Student: The target is the Activator of Hsp90 ATPase homologue 1/2-like C-terminal domain-containing protein from Pelagovum pacificum.

Target sequence: MQKGNDDRCREPCRLRIMSDLLTDTVTAERHLAATPARVFAAYSDPTERATWGAPSDGEAYIVEAEDFREGGTEIVRCGPAENPQVTVETFYHAIRQDALIVLTEVIRHDGTLLACNLTTIELSGTPDGTQIKIIAQVTSFVGASMIRNTENGHNGSLDSLAEYLDG

Starting nanobody, numbered sequentially: QVQLQESGGGLVQPGGSLRLSCIASGRIDGINFMGWFRQVPGKERTFVSGIELGTDDTYYVNSVKGRFTISRDRAKNTVYLQMNSLKPEDTAVYYCAAMGNSNPGLYWGQGTQVTVSS

Predicted structure:
Amino acid sequence: MQKGNDDRCREPCRLRIMSDLLTDTVTAERHLAATPARVFAAYSDPTERATWGAPSDGEAYIVEAEDFREGGTEIVRCGPAENPQVTVETFYHAIRQDALIVLTEVIRHDGTLLACNLTTIELSGTPDGTQIKIIAQVTSFVGASMIRNTENGHNGSLDSLAEYLDG
Amino acid sequence: QVQLQESGGGLVQPGGSLRLSCIASGRIDGINFMGWFRQVPGKERTFVSGIELGTDDTYYVNSVKGRFTISRDRAKNTVYLQMNSLKPEDTAVYYCAAMGNSNPGLYWGQGTQVTVSS
Repeated sequence: MQKGNDDRCREPCRLRIMSDLLTDTVTAERHLAATPARVFAAYSDPTERATWGAPSDGEAYIVEAEDFREGGTEIVRCGPAENPQVTVETFYHAIRQDALIVLTEVIRHDGTLLACNLTTIELSGTPDGTQIKIIAQVTSFVGASMIRNTENGHNGSLDSLAEYLDG
Repeated sequence: QVQLQESGGGLVQPGGSLRLSCIASGRIDGINFMGWFRQVPGKERTFVSGIELGTDDTYYVNSVKGRFTISRDRAKNTVYLQMNSLKPEDTAVYYCAAMGNSNPGLYWGQGTQVTVSS
């Protein structure tokens, strides 16, 4: 069956929604062998985020205008190191020390809007460390690509965080 | 790097058809998505249609749904946009784009002009 086909024999007439937005919720989880306070510090310190947040050789991750507090904002530029054209503009809505960060992100490439996300980072203490859960409610302006990209990105970032905390 | 090369643009009358092609080369093992955007002068590029390379799921904006069909040839690393029932409002430069698995950046082609004129 071809996806994107319109099958409406039982559906009501749609409202005049002119948007072709795709929304979905993605989740990434990991157990980390570090305390909640240590994990939280890795997020709250922009120097640490620039260290473990960098994806790979040839990729930039530049934290600009950072203000980690409720009501604060930041801008990250990322992409190929020669010309990082992705911007992520973040607004922090709630921060509970060692426990919770709630933020929104607007993601653009060279001015083109790709996604708007509501992201929740939860830290729960365990006998052996911390369970971290990232829940991202993604609105994509480019089909499913930002849904998949966001899920993979968060899982990859948790892998990097785990390595960083071990080292 | 990923390189994208479009072809197939041109001038057609309303109601006509065109088929755009986009060939991907370079480090293509890390891309999960290919698609088409279009741009009218003075405005930003807007999404038209895309295909997820892992599942072949397809996506369309409402204004082209039922008229445009995206498909691909996996062996040739090529994505096609069949554009039928073309309207003057479809006039734009059409860009092929690709997105990586965990990198939100887009790779762009050079663009191909589509003009629908009575």

Tutor: All structures and binding effects here are computed, not measured.

Student: Would serine 102 to tyrosine, asparagine 103 to aspartate and leucine 106 to aspartate, all in CDR3, make the binder better?

Tutor: Probably not; it looks far worse, with no reliable pose. In the parent, our best design so far, Leu106 lies against the target's His109 and Leu114, where a charge may be costly to bury.

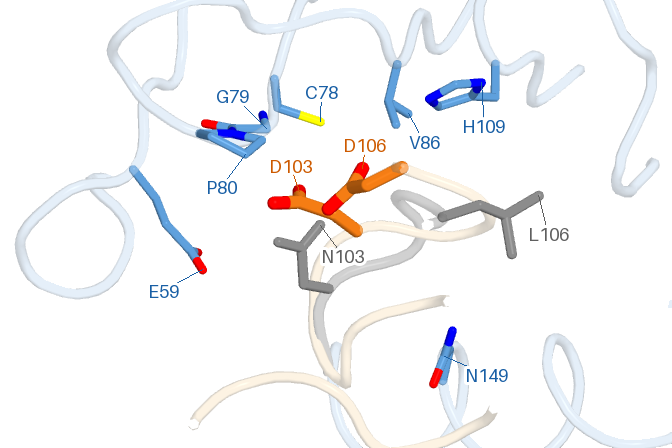
Asparagine 103 and leucine 106 to aspartate near target His109 and Asn149, with old side chains gray, new ones orange and target residues blue. Throughout, dashed lines are the polar contacts of just the one model drawn; the text goes by what most predictions agree on, which may be fewer bonds.

Student: Is asparagine 103 to glutamine with leucine 106 to threonine a gain-of-binding variant?

Tutor: No, predicted binding falls sharply, again without a dependable pose. Threonine may be too short and polar to replace leucine, though glutamine could also disturb the backbone hydrogen bond from 103 to target Asn149.

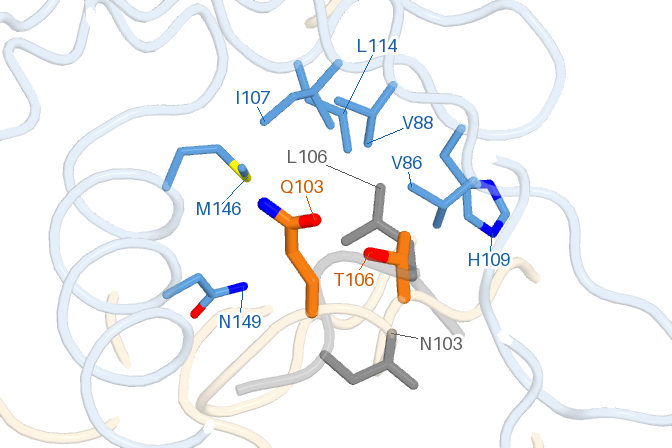
Asparagine 103 to glutamine and leucine 106 to threonine, near target His109, Leu114 and Asn149.

Student: Would glycine 100 to serine with proline 104 to serine be preferred over the parent?

Tutor: No; they are predicted to bind about equally, so the parent stays. Ser100 keeps the backbone bond to target Asn149. Ser104 gives up proline's packing on Val86, Ile107 and Met146, perhaps offset by new contacts elsewhere.

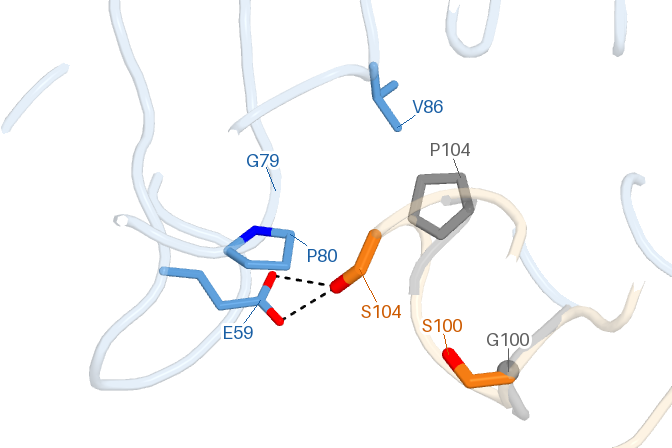
Glycine 100 and proline 104 to serine, the old binder overlaid on the new pose, with target Pro80 and Val86.

Student: Does combining asparagine 32 to tyrosine, tyrosine 59 to phenylalanine and leucine 106 to aspartate retain, exceed or fall short of the parent's binding?

Tutor: It falls far short in prediction, and its placement is uncertain. Replacing Leu106 is the recurring suspect, so this says little about CDR2's Tyr59, which rests on target Gly143 and Ala144.

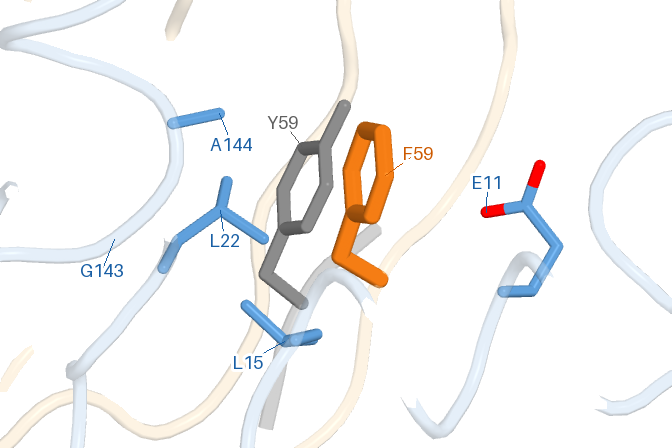
Tyrosine 59 to phenylalanine, near target Leu22, Gly143 and Ala144.

Student: Assume phenylalanine 33 to leucine and serine 102 to asparagine. Is binding predicted to drop?

Tutor: Yes, it is predicted to drop. Leu33 in CDR1 still meets target Ser145, perhaps less snugly than a ring, while Asn102 only grazes Asn152, which serine packed against.

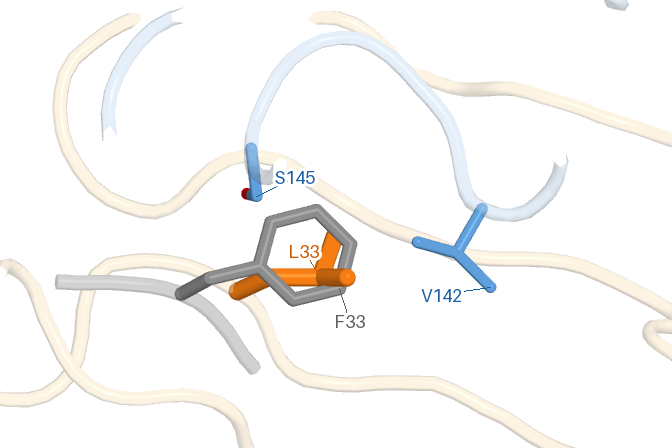
Phenylalanine 33 to leucine, beside target Val142 and Ser145.

Student: Which way does affinity move with asparagine 32 to leucine, tyrosine 59 to lysine and glycine 105 to alanine?

Tutor: Downward, in the prediction. Leu32 gains packing on target Arg148 and Asn149, and Ala105 changes little. Lys59 hydrogen-bonds to the target backbone at Ser19 and Asp20 but leaves Ala144, so losing the ring may outweigh the gains.

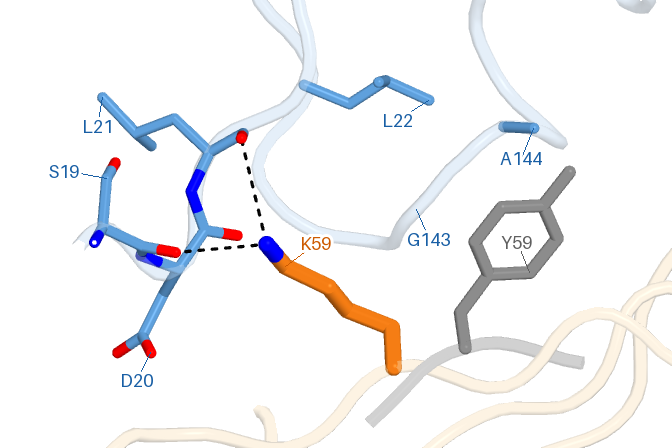
Tyrosine 59 to lysine, near target Ser19, Asp20, Gly143 and Ala144.

Student: Would aspartate 57 to tyrosine with serine 102 to tyrosine improve the binder?

Tutor: Probably not; it looks worse. Position 57 makes no lasting contact either way. Tyr102 trades packing on target Asn152 for Gly156 and a backbone bond to Asn149, possibly a poorer fit against that helix.

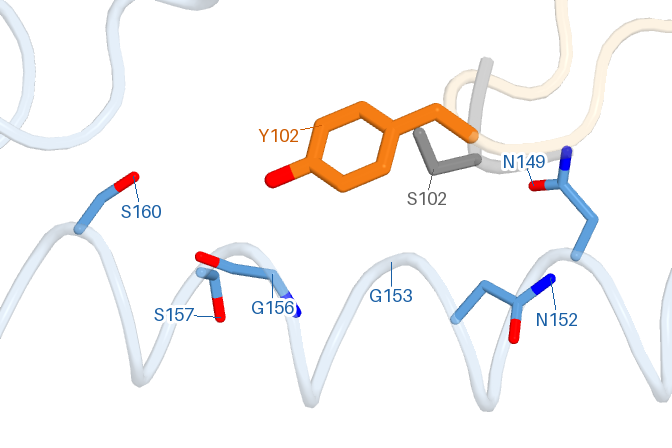
Serine 102 to tyrosine, near target Asn149, Asn152 and Gly156.

Student: Do glutamate 52 to leucine, asparagine 101 to aspartate and proline 104 to histidine together gain binding?

Tutor: No, they are predicted to lose binding. Leu52 cannot form glutamate's salt bridge with target Arg148, Asp101 loses the backbone bond to Asn152, and His104 merely brushes Val86. Any of these could contribute.

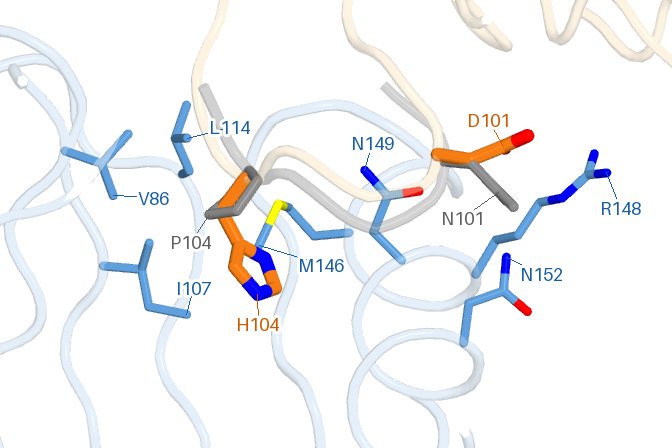
Proline 104 to histidine and asparagine 101 to aspartate, near target Val86, Met146 and Asn152.

Student: Would phenylalanine 33 to tyrosine, methionine 99 to valine and glycine 105 to tyrosine be preferred?

Tutor: No, the parent is predicted to bind better. Both tyrosines add contacts, with Tyr105 reaching target Glu59 and Pro80. But the shorter Val99 loses methionine's hold on Met146 and Asn149, which may matter more.

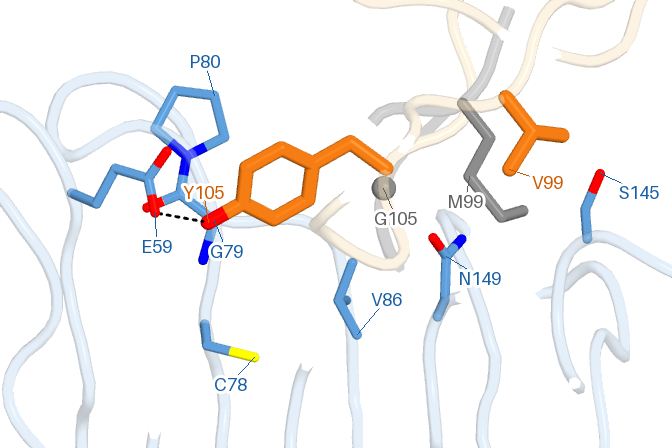
Glycine 105 to tyrosine and methionine 99 to valine, near target Glu59, Pro80 and Ser145.

Student: How do phenylalanine 33 to lysine, tyrosine 59 to leucine and serine 102 to leucine compare with the parent?

Tutor: They fall far short, with no trustworthy predicted pose. Removing both rings plausibly undermines packing along target Gly143 to Ser145.

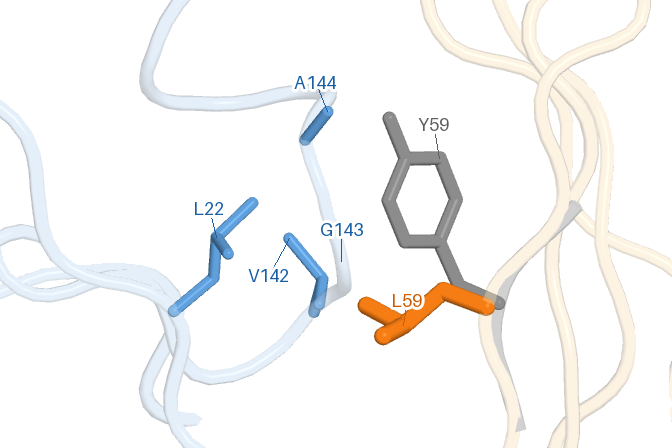
Tyrosine 59 to leucine, overlaid on the parent's pose, near target Gly143 and Ala144.

Student: Assume asparagine 32 to glycine, glycine 100 to aspartate and asparagine 101 to lysine. Does predicted binding drop?

Tutor: No, it is predicted to rise, and this becomes the parent. Asp100 and Lys101 keep the backbone bonds to target Asn149 and Asn152 and add bonds to Arg148, while Gly32 hardly touches the target. Binder Glu52 also settles against Ala144 and Ser145. The credit cannot be divided among the substitutions.

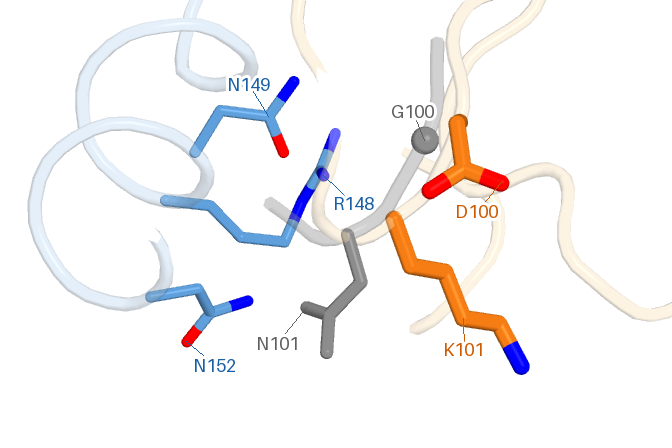
Asparagine 101 to lysine and glycine 100 to aspartate, with target Arg148, Asn149 and Asn152.

Student: Where does affinity go with methionine 99 to leucine and glycine 105 to valine?

Tutor: Predicted affinity goes down. Leu99 still packs on target Ser145 and Met146, and Val105 only skims the surface. Binder positions 100 and 101 lose their bonds to Arg148, though that need not be the cause.

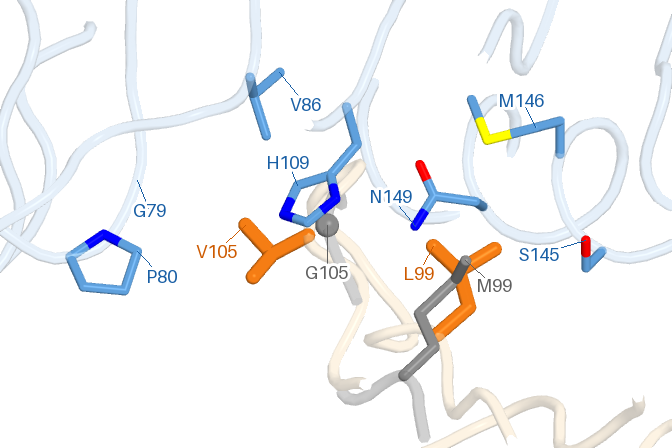
Methionine 99 to leucine and glycine 105 to valine, near target Val86, His109 and Met146.

Student: Would phenylalanine 33 to leucine with glycine 105 to valine make a better binder?

Tutor: Probably not; it looks far worse. Leu33 still touches target Ser145, but binder Glu52 no longer packs there, and the backbone bonds to Arg148 go again. Val105 makes only glancing contact.

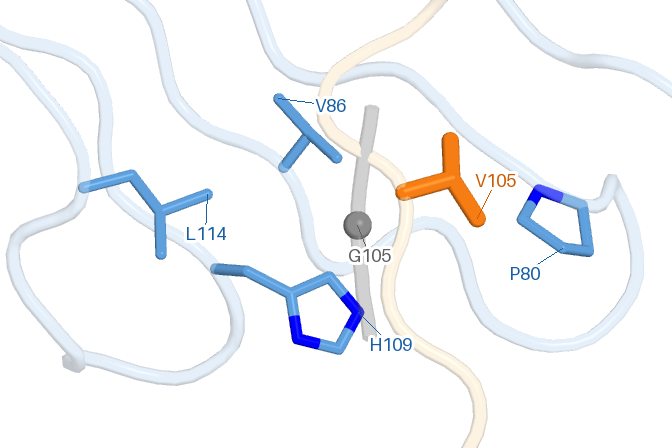
Glycine 105 to valine, near target Pro80, Val86 and His109.

Student: Is that same pair plus asparagine 103 to alanine a gain-of-binding variant?

Tutor: No, the predicted loss is again large. Ala103 preserves the backbone bond to target Asn149 and Val105 now packs on His109, yet the previous step's losses persist.

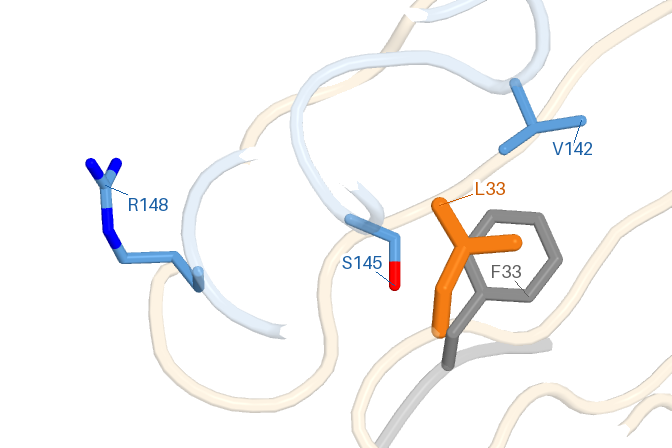
Phenylalanine 33 to leucine, near target Val142, Ser145 and Arg148.

Student: Would isoleucine 28 to leucine with glycine 105 to valine be preferred over the parent?

Tutor: Yes, it is predicted to bind better and becomes the parent. Val105 packs on target Pro80, a nonpolar contact glycine lacked, while position 28 stays off the interface. The backbone bonds to Arg148 vanish here too, so they seem dispensable. That points toward Leu33 and Leu99 in the earlier Val105 variants, although Leu28 may help indirectly.

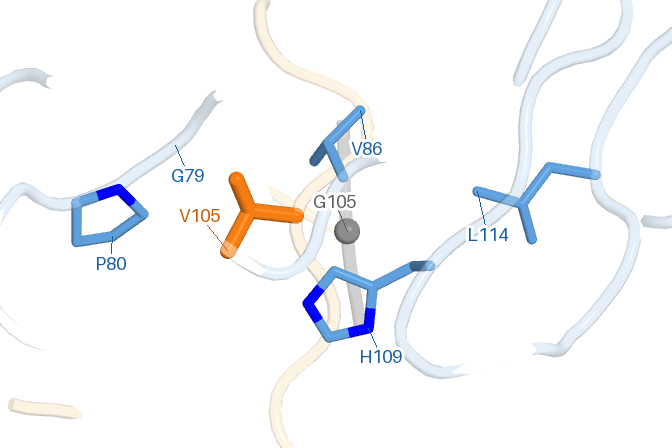
Glycine 105 to valine, near target Gly79, Pro80 and Val86.

Student: Does lysine 101 to glutamine with leucine 106 to phenylalanine retain, exceed or fall short of this parent?

Tutor: It is predicted to fall far short. Both positions keep their contacts, and binder Met99 slips off target Leu114. The larger ring may crowd that spot, but the contacts hardly explain so large a drop.

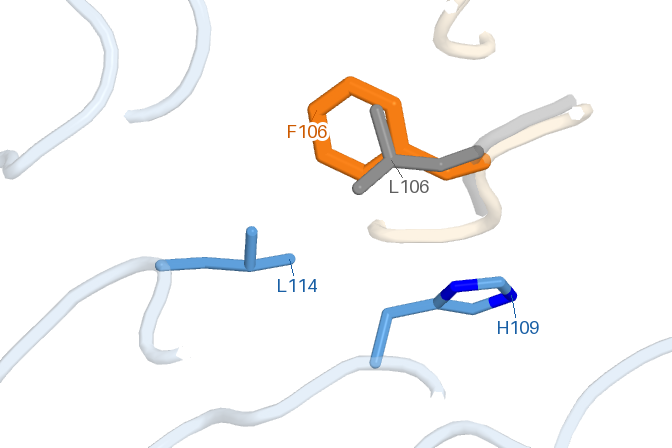
Leucine 106 to phenylalanine, beside target His109 and Leu114.

Student: Assume methionine 99 to leucine, lysine 101 to glutamate and serine 102 to asparagine. Is a drop predicted?

Tutor: Yes, a large one. Glu101 exchanges the backbone bond to target Asn152 for a salt bridge with Arg148, and Asn102 bonds to Asn152. Leu99 loses Leu114 and Asn149, and binder Asn62 releases Asp20. The new polar contacts apparently cannot compensate.

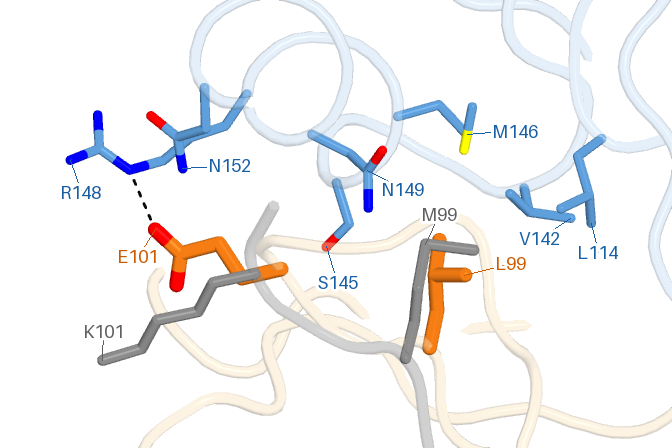
Methionine 99 to leucine and lysine 101 to glutamate, near target Leu114, Arg148 and Asn152.

Student: Which way does affinity move with serine 102 to asparagine and asparagine 103 to alanine?

Tutor: Upward, as predicted, and both are kept. Asn102 still packs on target Asn152, and Ala103 keeps the bond to Asn149, which uses the binder's backbone. With contacts unchanged, the gain is unexplained. Both substitutions appeared in poorer variants, so their partners evidently matter.

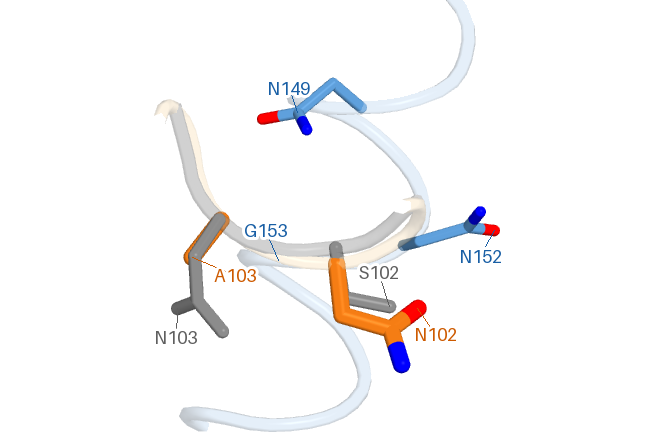
Serine 102 to asparagine and asparagine 103 to alanine, near target Asn149, Asn152 and Gly153.

Student: Which design is best overall?

Tutor: This last one, with a confidently modelled interface and far better predicted binding than the start. It carries Leu28, Gly32, Asp100, Lys101, Asn102, Ala103 and Val105.

Final sequence: QVQLQESGGGLVQPGGSLRLSCIASGRLDGIGFMGWFRQVPGKERTFVSGIELGTDDTYYVNSVKGRFTISRDRAKNTVYLQMNSLKPEDTAVYYCAAMDKNAPVLYWGQGTQVTVSS

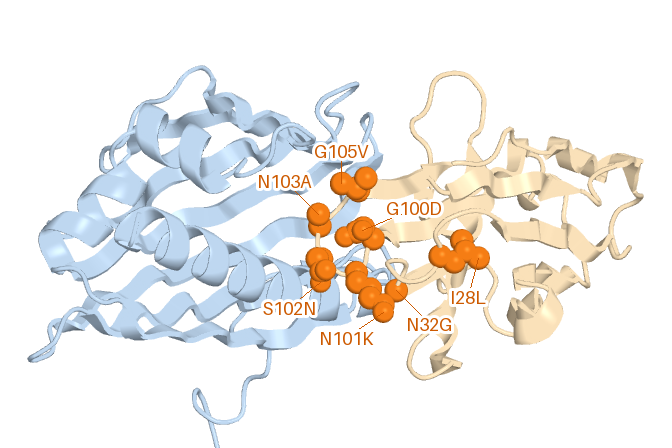
The final complex, target pale blue and binder pale orange, with side chains that differ from the start as orange spheres.

Student: What does this target want from a binder?

Tutor: The predictions favor aromatic binder residues at 33, 37, 47 and 59, covering the target from Phe141 to Ser145. Framework Asn62 and Arg45 add polar contacts with target Asp20 and Asp110, though they, like Phe37 and Phe47, were never varied.

In CDR3, they favor a long, flexible methionine at 99, leucine at 106 against target His109 and Leu114, and modest nonpolar residues at 104 and 105 against Val86 and Pro80. Positions 100 to 103 hold target Asn149 and Asn152 mainly through backbone bonds, with aspartate, lysine, asparagine and alanine the best combination seen.

They argue against replacing Phe33, Tyr59, Met99 or Leu106, and against an acid at 101 or bulk at 102, although those substitutions always came with others. Extra contacts alone do not ensure better predicted binding.